# Fitting a nanobody to a flatworm glutaredoxin domain

The target is a glutaredoxin domain-containing protein from Macrostomum lignano: MTYTQGYVEKKIRHRKVVLFEKSSVPSCKQCRVILESYGLNKDRQGVFETVNIEARTDCSQLEDYLLTKTLFDRREVPHLFVDGRHIGGEFEIKRFHESGELKEIFRKSGITGLA

The starting binder is a 119-residue nanobody: QWQLVESGGGLVQAGGSLRLSCTASGFTSSVRSFGWYRQTAGNEREWVAFISKDVPNLYADSVKGRFTISRDNAKNTVYLQMNSLKPEDTAVYYCAAYFRIGGALYRYWGQGTPVTVSS

Structure prediction before any mutation:
């Protein structure tokens, strides 16, 4: 296991809800706003963590590892994990939000205080 | 309906070779990525190899140097060339195909093809 792989695996297990992102990518901001509507923000650090990969020297290697883990067809952010399980990227986050499925995913994971 | 059809499995002696194929059909758009996985009885499915347009082909450490993944985009087919087979490679091999309809990324699994490597 490389350093990059170990970092990703540690982050995925560290909090119940983890979002891998880049600050410069507009869809990441859009997805953060969605998560904030459930109360998942910086005040919920015991439950929710964002992992900004943009400034990392190993950003490309990290994105490649996420591809092997998610089996997405291209490098992209964001990626949402809940209880170590990959929920999806931008499209899935938005679709599950619109359908109400995202709230149910959080509820089934034992996340309380949802908005 | 979408279908993935694996083929090429069978019985082979240790040191031998097999070539697995997996053809995606019924899709309205091209498959973007393929993966090969394998599973032995009582164990979780193990990733073996991955091919995508955007990254180098990737392999599990246990098969690196012996297995080669490739694809024919015109046929929506992925291949796994398995050389220098070992009894430990005995498993049911599954392909996974990723494709997009609109903006949605779909994952679909084949039903598997058994491979037995005798000592």
């Amino acid at each position: 296991m490389t350093y990059t792989q170990g970092y990703v695996e540690k982050k995925i297990r560290h909090r119940k809800v983890v979002l891998f992102e880049k600050s410069s990518v507009p869809s990441c901001k859009q997805c953060r706003v969605i998560l904030e509507s459930y109360g998942l923000n910086k005040d919920r650090q015991g439950v929710f963590e964002t992992v900004n990969i943009e400034a990392r020297t190993d950003c490309s290697q990290l994105e490649d590892y996420l591809l092997t883990k998610t089996l997405f067809d291209r490098r992209e952010v964001p990626h949402l994990f809940v209880d170590g399980r990959h929920i999806g990227g931008e499209f899935e986050i938005k679709r599950f939000h619109e359908s109400g499925e995202l709230k149910e995913i959080f509820r089934k994971s034992g996340i309380t205080g949802l908005a | 309906q979408w279908q993935l059809v694996e083929s090429g499995g069978g019985l082979v002696q240790a040191g031998g070779s097999l070539r697995l194929s997996c053809t995606a059909s019924g899709f309205t758009s091209s498959v973007r990525s393929f993966g090969w996985y394998r599973q032995t009885a009582g164990n979780e499915r193990e990733w073996v190899a991955f091919i995508s347009k955007d990254v180098p082909n990737l392999y599990a450490d246990s098969v690196k140097g012996r297995f080669t993944i490739s694809r024919d985009n015109a046929k929506n087919t992925v291949y796994l060339q398995m050389n220098s087979l070992k009894p430990e490679d005995t498993a049911v091999y599954y392909c996974a195909a990723y494709f997009r309809i609109g903006g949605a990324l779909y994952r679909y699994w084949g039903q598997g093809t058994p491979v037995t490597v005798s000592s």

The site centres on a target loop, where hydrophobic Leu71 and Phe72 lead into charged Asp73, Arg74, Arg75 and Glu76. Helical stretches flank it, with Asp64 and Leu67 to Thr70 earlier in the chain, and His86 to Gly88, Phe91, Glu92, Arg95 and Phe96 later.

All structures and outcomes here are computed, not measured in an assay. Each round tests swaps on the incumbent, the best design so far. Numbering runs sequentially along each chain rather than following an antibody scheme.

## The binder's CDR2 and CDR3 loops

Round 1. Is the effect of Val55→Asp with Arg100→Asn on affinity positive, negative or null?

Result: Negative, in the prediction. Neither this variant nor the starting design settles into a reliable position on the target, so contacts cannot explain the drop. The starting design stays.

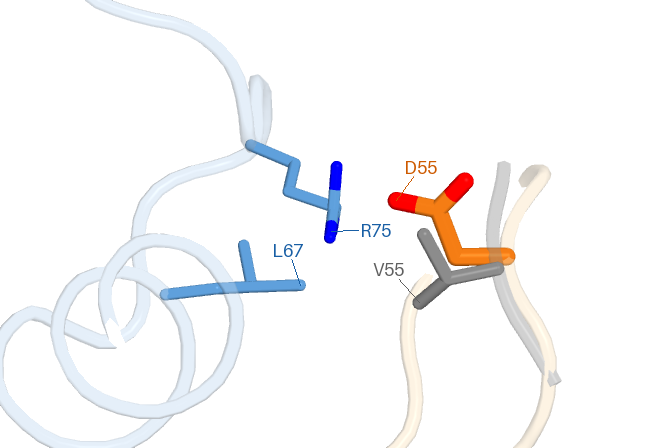
Val55→Asp near target Leu67 and Arg75, with the old binder laid onto the new pose; close-ups show old side chains in gray, new ones in orange and target residues in blue. In every panel, a dashed line is a polar contact in that particular model; the text goes by what most predictions agree on, which may be fewer bonds.

Round 2. Is the variant with Gly102→Pro and Tyr106→Ile worth pursuing?

Result: Yes, it is predicted to bind better, and it becomes the incumbent. The binder now has a credible placement, though neither new CDR3 residue keeps contact with the target. Proline may restrict the loop's shape, but the two swaps cannot be separated.

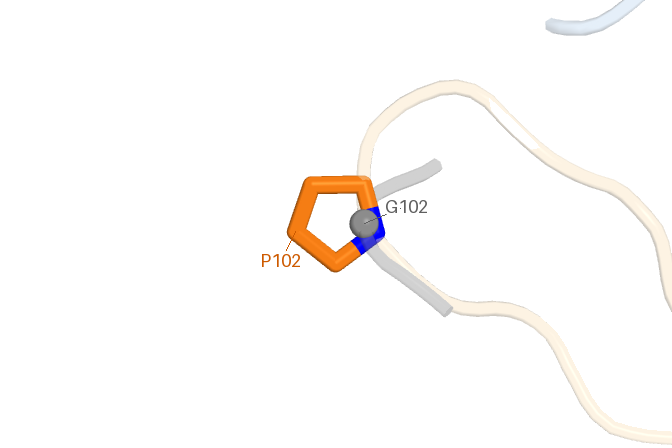
Gly102→Pro, with the old binder laid onto the new pose and no target residue near enough to draw.

Round 3. Do Lys53→Ser and Leu105→Pro hurt or help binding?

Result: They help, by prediction, and both carry forward. Position 53 makes no lasting contact either way. Leu105 rests against target Phe72 and Glu92, while proline keeps only Glu92, so the contacts leave the gain unexplained.

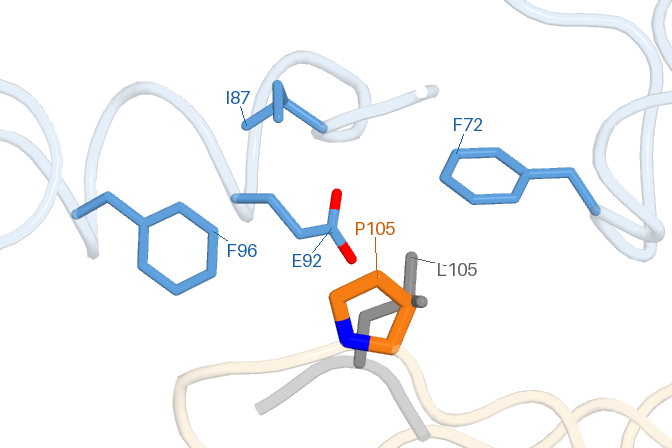
Leu105→Pro beside target Phe72, Ile87, Glu92 and Phe96.

## Around the target's Leu71, Phe72 and Asp73

Round 4. How about Arg100→Ser: is it worth it?

Result: Probably not; predicted binding falls sharply, and the incumbent stands. Arginine only grazes target Phe72, Glu76, Phe91 and Glu92, yet with serine the binder's placement becomes uncertain. A long, positive side chain plausibly suits the two glutamates even without close contact.

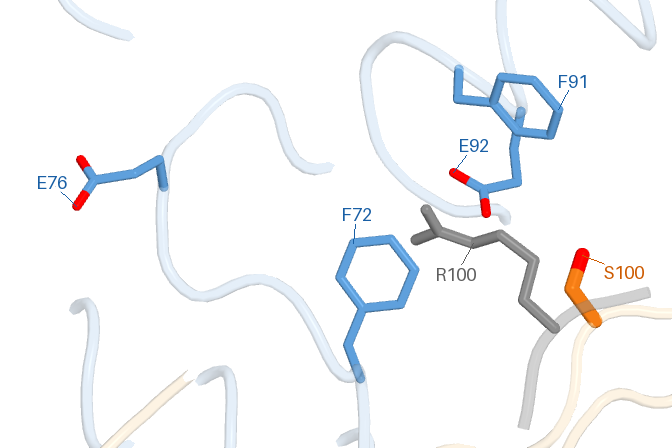
Arg100→Ser with target Phe72, Glu76, Phe91 and Glu92.

Round 5. What does Tyr98→Leu mean for binding?

Result: Greatly enhanced predicted binding, and a new incumbent. Both side chains sit against target Leu71 and Phe72, but their neighbours shift. Binder Arg100 and Pro105 now press on Phe72, and binder Arg107 trades hydrogen bonds with target Thr70 and His86 for one to the Lys69 backbone. The smaller leucine may let CDR3 settle more closely around the hydrophobic pair.

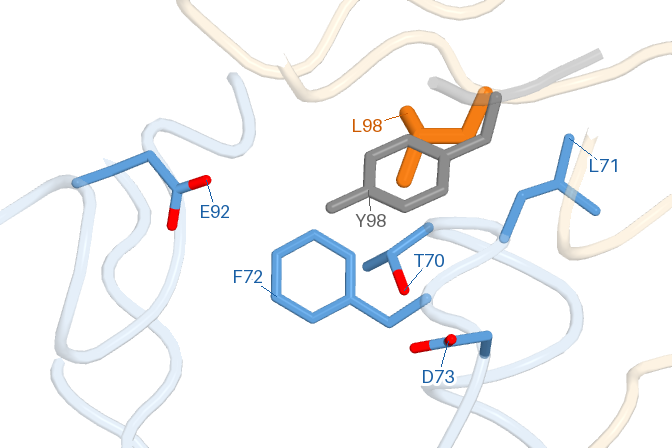
Tyr98→Leu beside target Leu71, Phe72 and Asp73.

Round 6. Is Ser33→Gly with Arg100→Ile deleterious to binding?

Result: Yes, severely so in the prediction, and neither is kept. In the incumbent, Ser33 hydrogen-bonds to the target's Leu71 backbone, and Arg100 forms salt bridges with target Glu76 and Glu92. The new side chains can do neither job, and no dependable binding arrangement emerges.

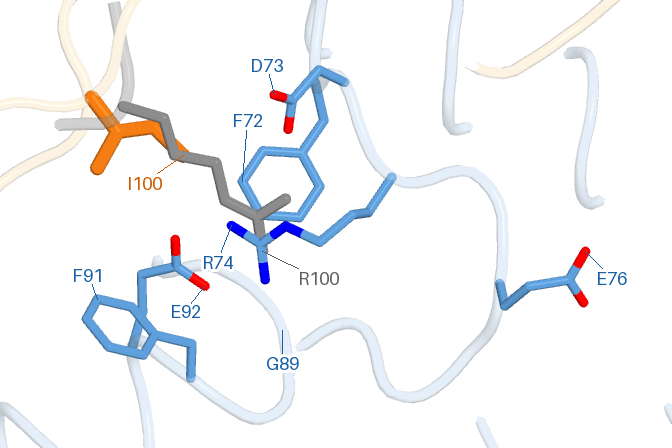
Arg100→Ile among target residues including Phe72, Glu76 and Glu92.

Round 7. Do Leu98→Phe and Arg100→Tyr have a positive, negative or null effect on affinity?

Result: Strongly negative, as computed; the incumbent stays. Phe98 adds contact with target Asp73, and Tyr100 hydrogen-bonds to target Arg74 and Glu92. However, Arg100's salt bridges vanish, and binder Ala104 and Pro105 lose packing. The new contacts appear to be poor compensation.

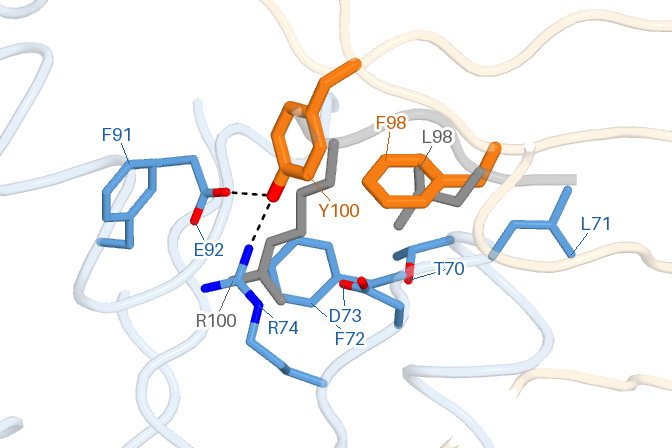
Arg100→Tyr and Leu98→Phe near target Leu71, Phe72, Asp73, Arg74 and Glu92.

Round 8. Is Arg32→Tyr worth pursuing for binding?

Result: No, it is predicted to bind far worse and is dropped. Arg32, in CDR1, lies against target Asp73 and forms a salt bridge with it. With neutral tyrosine the binder cannot be placed reliably, suggesting that this charge pair is an anchor.

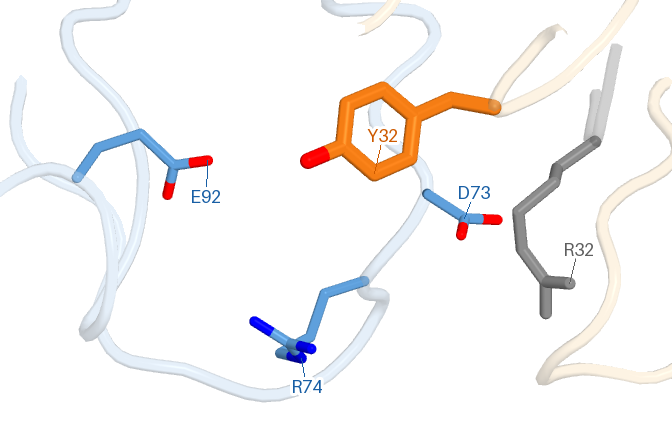
Arg32→Tyr with target Asp73, Arg74 and Glu92.

Round 9. Do Ala96→Phe and Leu98→Val hurt or help?

Result: They hurt predicted binding badly and are discarded. Ala96 just brushes target Leu71, while Leu98 covers Leu71 and Phe72; the variant has no trustworthy placement. A bulky ring at 96 could crowd this patch, or branched valine could fit it poorly.

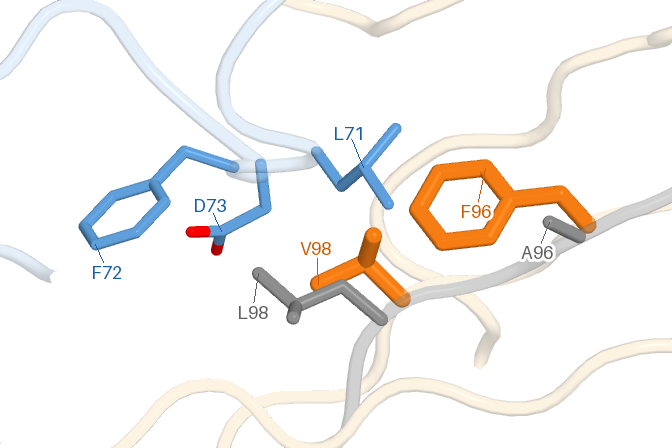
Leu98→Val and Ala96→Phe near target Leu71, Phe72 and Asp73, with the old binder laid onto the new pose.

Round 10. Would Arg32→Gln with Pro102→Lys be worth it?

Result: Probably not; a large loss is predicted, so the incumbent holds. Gln32 still touches target Asp73 but forms no salt bridge. Binder Arg100 pairs with Asp73 instead and loses its packing on target Phe72, while Lys102 gives up proline's faint contact with target Arg95. The missing charge at 32 is a likely contributor, as in round 8.

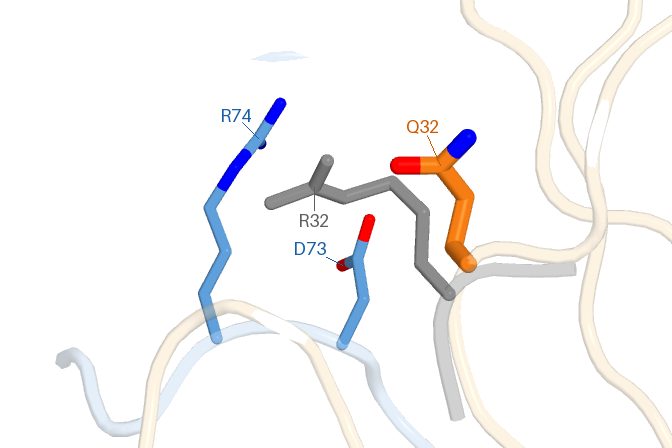
Arg32→Gln beside target Asp73 and Arg74.

## CDR3 along the target's helices

Round 11. What is the binding consequence of Pro105→Leu with Arg107→Asp?

Result: Much reduced binding in the model, and neither swap survives. Leu105 keeps target Phe72 and Glu92 but loses Ile87. Asp107 loses arginine's hydrogen bond to the target's Lys69 backbone and scarcely reaches Leu71. A short, acidic side chain seems ill suited to replace a long hydrogen-bond donor, though either swap may contribute.

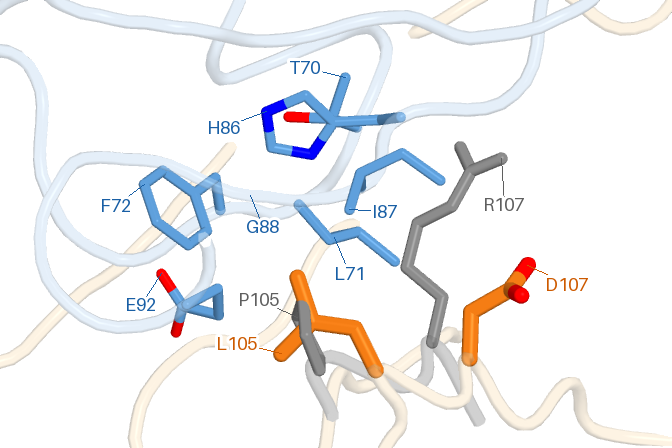
Pro105→Leu and Arg107→Asp near target Leu71, Phe72, Ile87 and Glu92.

Round 12. Is Gly103→Ser deleterious to binding?

Result: No, it is predicted to be about neutral, and glycine stays. Both residues skim target Arg95, and serine also brushes Phe96. This looks like an edge position where a small side chain matters little.

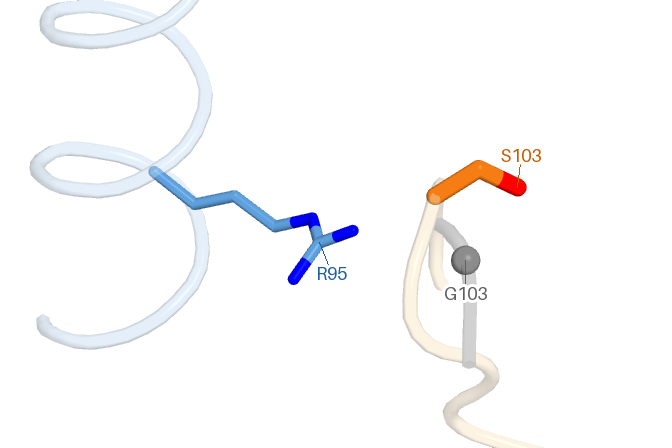
Gly103→Ser beside target Arg95.

Round 13. Is the effect of Ile101→Gly with Ala104→Gly positive, negative or null?

Result: Positive for predicted affinity, making this the incumbent. Position 101 has no stable target contact before or after. Ala104 rests on target Phe96, whereas glycine only grazes it and Glu92. The contacts do not explain the gain; perhaps the glycines ease strain in the loop.

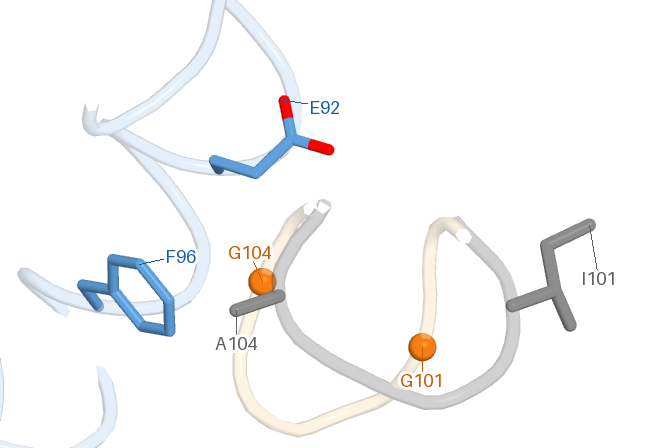
Ala104→Gly and Ile101→Gly with target Glu92 and Phe96.

## The target's loop and neighbouring Leu67

Round 14. Is Asp54→Ser with Gly103→Ser worth pursuing?

Result: Not for binding, which is predicted to be essentially unchanged; the incumbent remains. Ser54 removes a negative charge near target Asp73 and still meets Arg74, while position 103 continues to brush target Phe96. Relieving an apparent repulsion brings no clear benefit here.

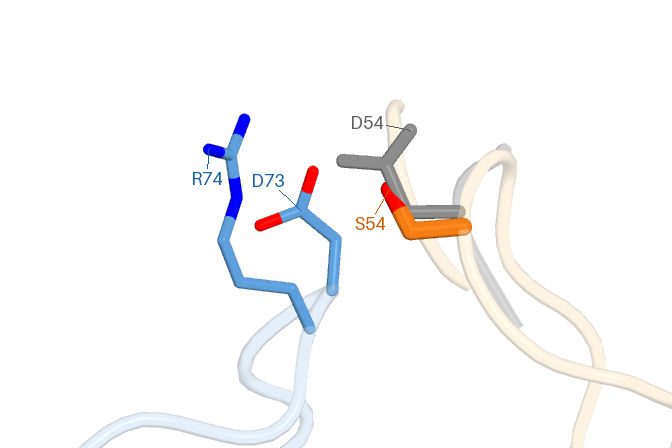
Asp54→Ser beside target Asp73 and Arg74.

Round 15. Does Val55→Gly hurt or help binding?

Result: It hurts, by prediction, so valine stays. Glycine loses valine's contact with target Leu67, and binder Asp54 comes away from target Arg74. Binder Leu58 picks up Leu67, but apparently cannot replace valine's hydrophobic packing.

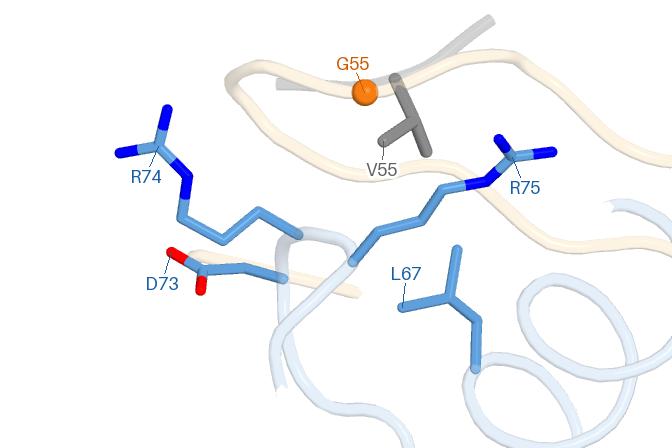
Val55→Gly with target Leu67, Asp73, Arg74 and Arg75.

Round 16. How about Ser33→Ala together with Ser52→Asn?

Result: Probably not worth it; binding is predicted to fall, and both serines stay. Ala33 touches target Leu71 but loses the hydrogen bond to its backbone. Asn52 bonds to the target backbone at Phe72 rather than Asp73. Despite new contacts elsewhere in CDR2, binder Arg100 loses its salt bridge to target Glu76. The small hydroxyls may hold the loop in better alignment.

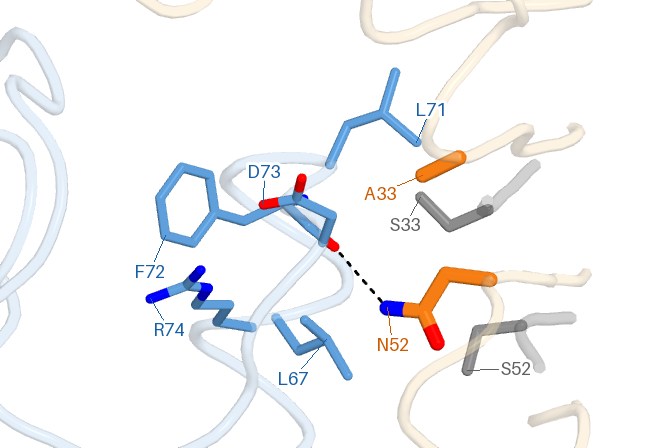
Ser52→Asn and Ser33→Ala near target Leu71, Phe72 and Asp73.

Round 17. What do Phe34→Val and Asp54→Ser mean for binding?

Result: Essentially unaltered predicted binding, with no change of incumbent. Either residue at 34 only skims target Leu71. Ser54 adds a hydrogen bond to the target's Asp73 backbone, and binder Phe50 gains contact with target Thr68, without evident reward.

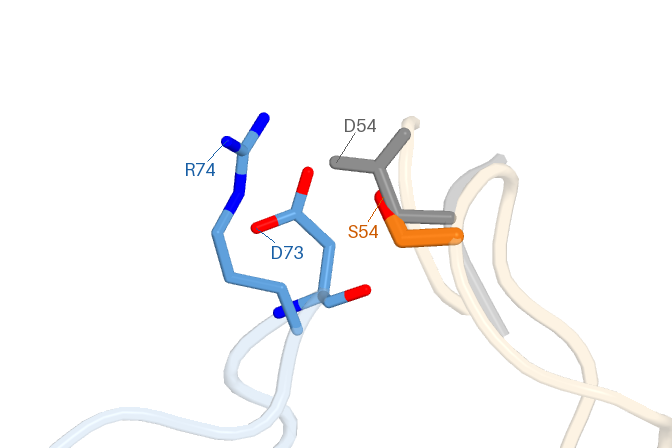
Asp54→Ser with target Asp73 and Arg74.

Round 18. Is Leu98→Tyr with Gly104→Ser deleterious?

Result: Yes, strongly so by prediction, and the pair is rejected. Tyr98 still meets target Leu71 and Phe72, and Ser104 rests on target Phe96. Binder Arg100 and Gly103 even gain contacts, with target Phe91 and Arg95 respectively. These additions do not explain the loss, but round 5 makes tyrosine the likelier cause.

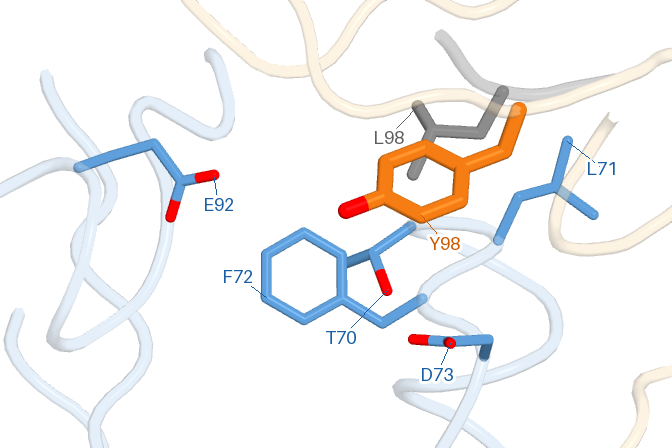
Leu98→Tyr beside target Leu71, Phe72 and Asp73.

Round 19. Is the effect of Asp54→Ser with Leu98→Ala positive, negative or null?

Result: Roughly null, as computed, so the incumbent stays. Ser54 again keeps contact with target Arg74, while Ala98 holds target Leu71 but loses Phe72. Avoiding excess bulk at 98 may matter more than filling the space.

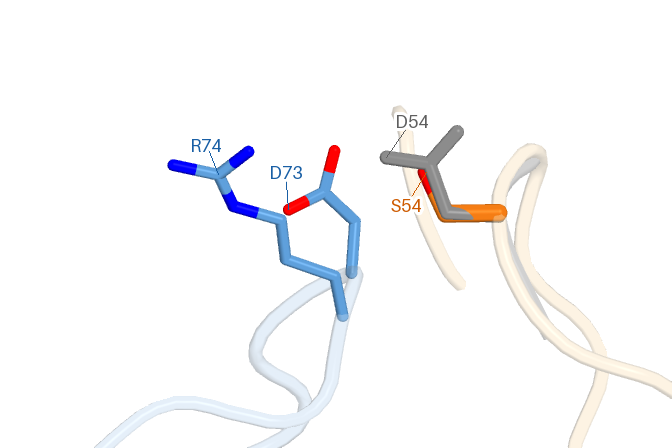
Asp54→Ser near target Asp73 and Arg74.

## The whole interface

The best design is the round 13 incumbent, with a confidently modelled interface and far better predicted binding than the start. It carries Lys53→Ser, Tyr98→Leu, Ile101→Gly, Gly102→Pro, Ala104→Gly, Leu105→Pro and Tyr106→Ile.

Its sequence is: QWQLVESGGGLVQAGGSLRLSCTASGFTSSVRSFGWYRQTAGNEREWVAFISSDVPNLYADSVKGRFTISRDNAKNTVYLQMNSLKPEDTAVYYCAALFRGPGGPIRYWGQGTPVTVSS

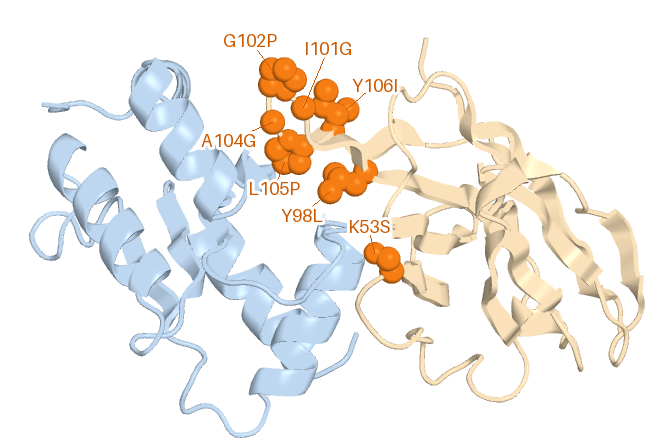
The whole complex, with the target pale blue, the binder pale orange and side chains that differ from the start as orange spheres.

The predictions favor a binder that surrounds the target's Leu71 and Phe72 and pairs arginines with the nearby acids. Binder Phe50, Leu98 and Pro105 supply hydrophobic packing, Arg32 meets target Asp73, and Arg100 bridges target Glu76 and Glu92. Position 98 suits leucine and appears to tolerate alanine.

Around that centre, the favored design uses Ser33, Tyr37, Ser52 and Arg107 to hydrogen-bond to the target backbone, and hydrophobic Val55 to cover target Leu67. Binder Trp47 and Leu58 rest on target Thr68 and Asp64. A CDR3 rich in glycine and proline also fares well, although those swaps are only tested in pairs.

The predictions argue against replacing Arg32 or Arg100, putting tyrosine at 98, or stripping the side chain from 55. Paired swaps also suggest caution with phenylalanine at 96 or 98, and with disturbing the residues that hydrogen-bond to the target's backbone.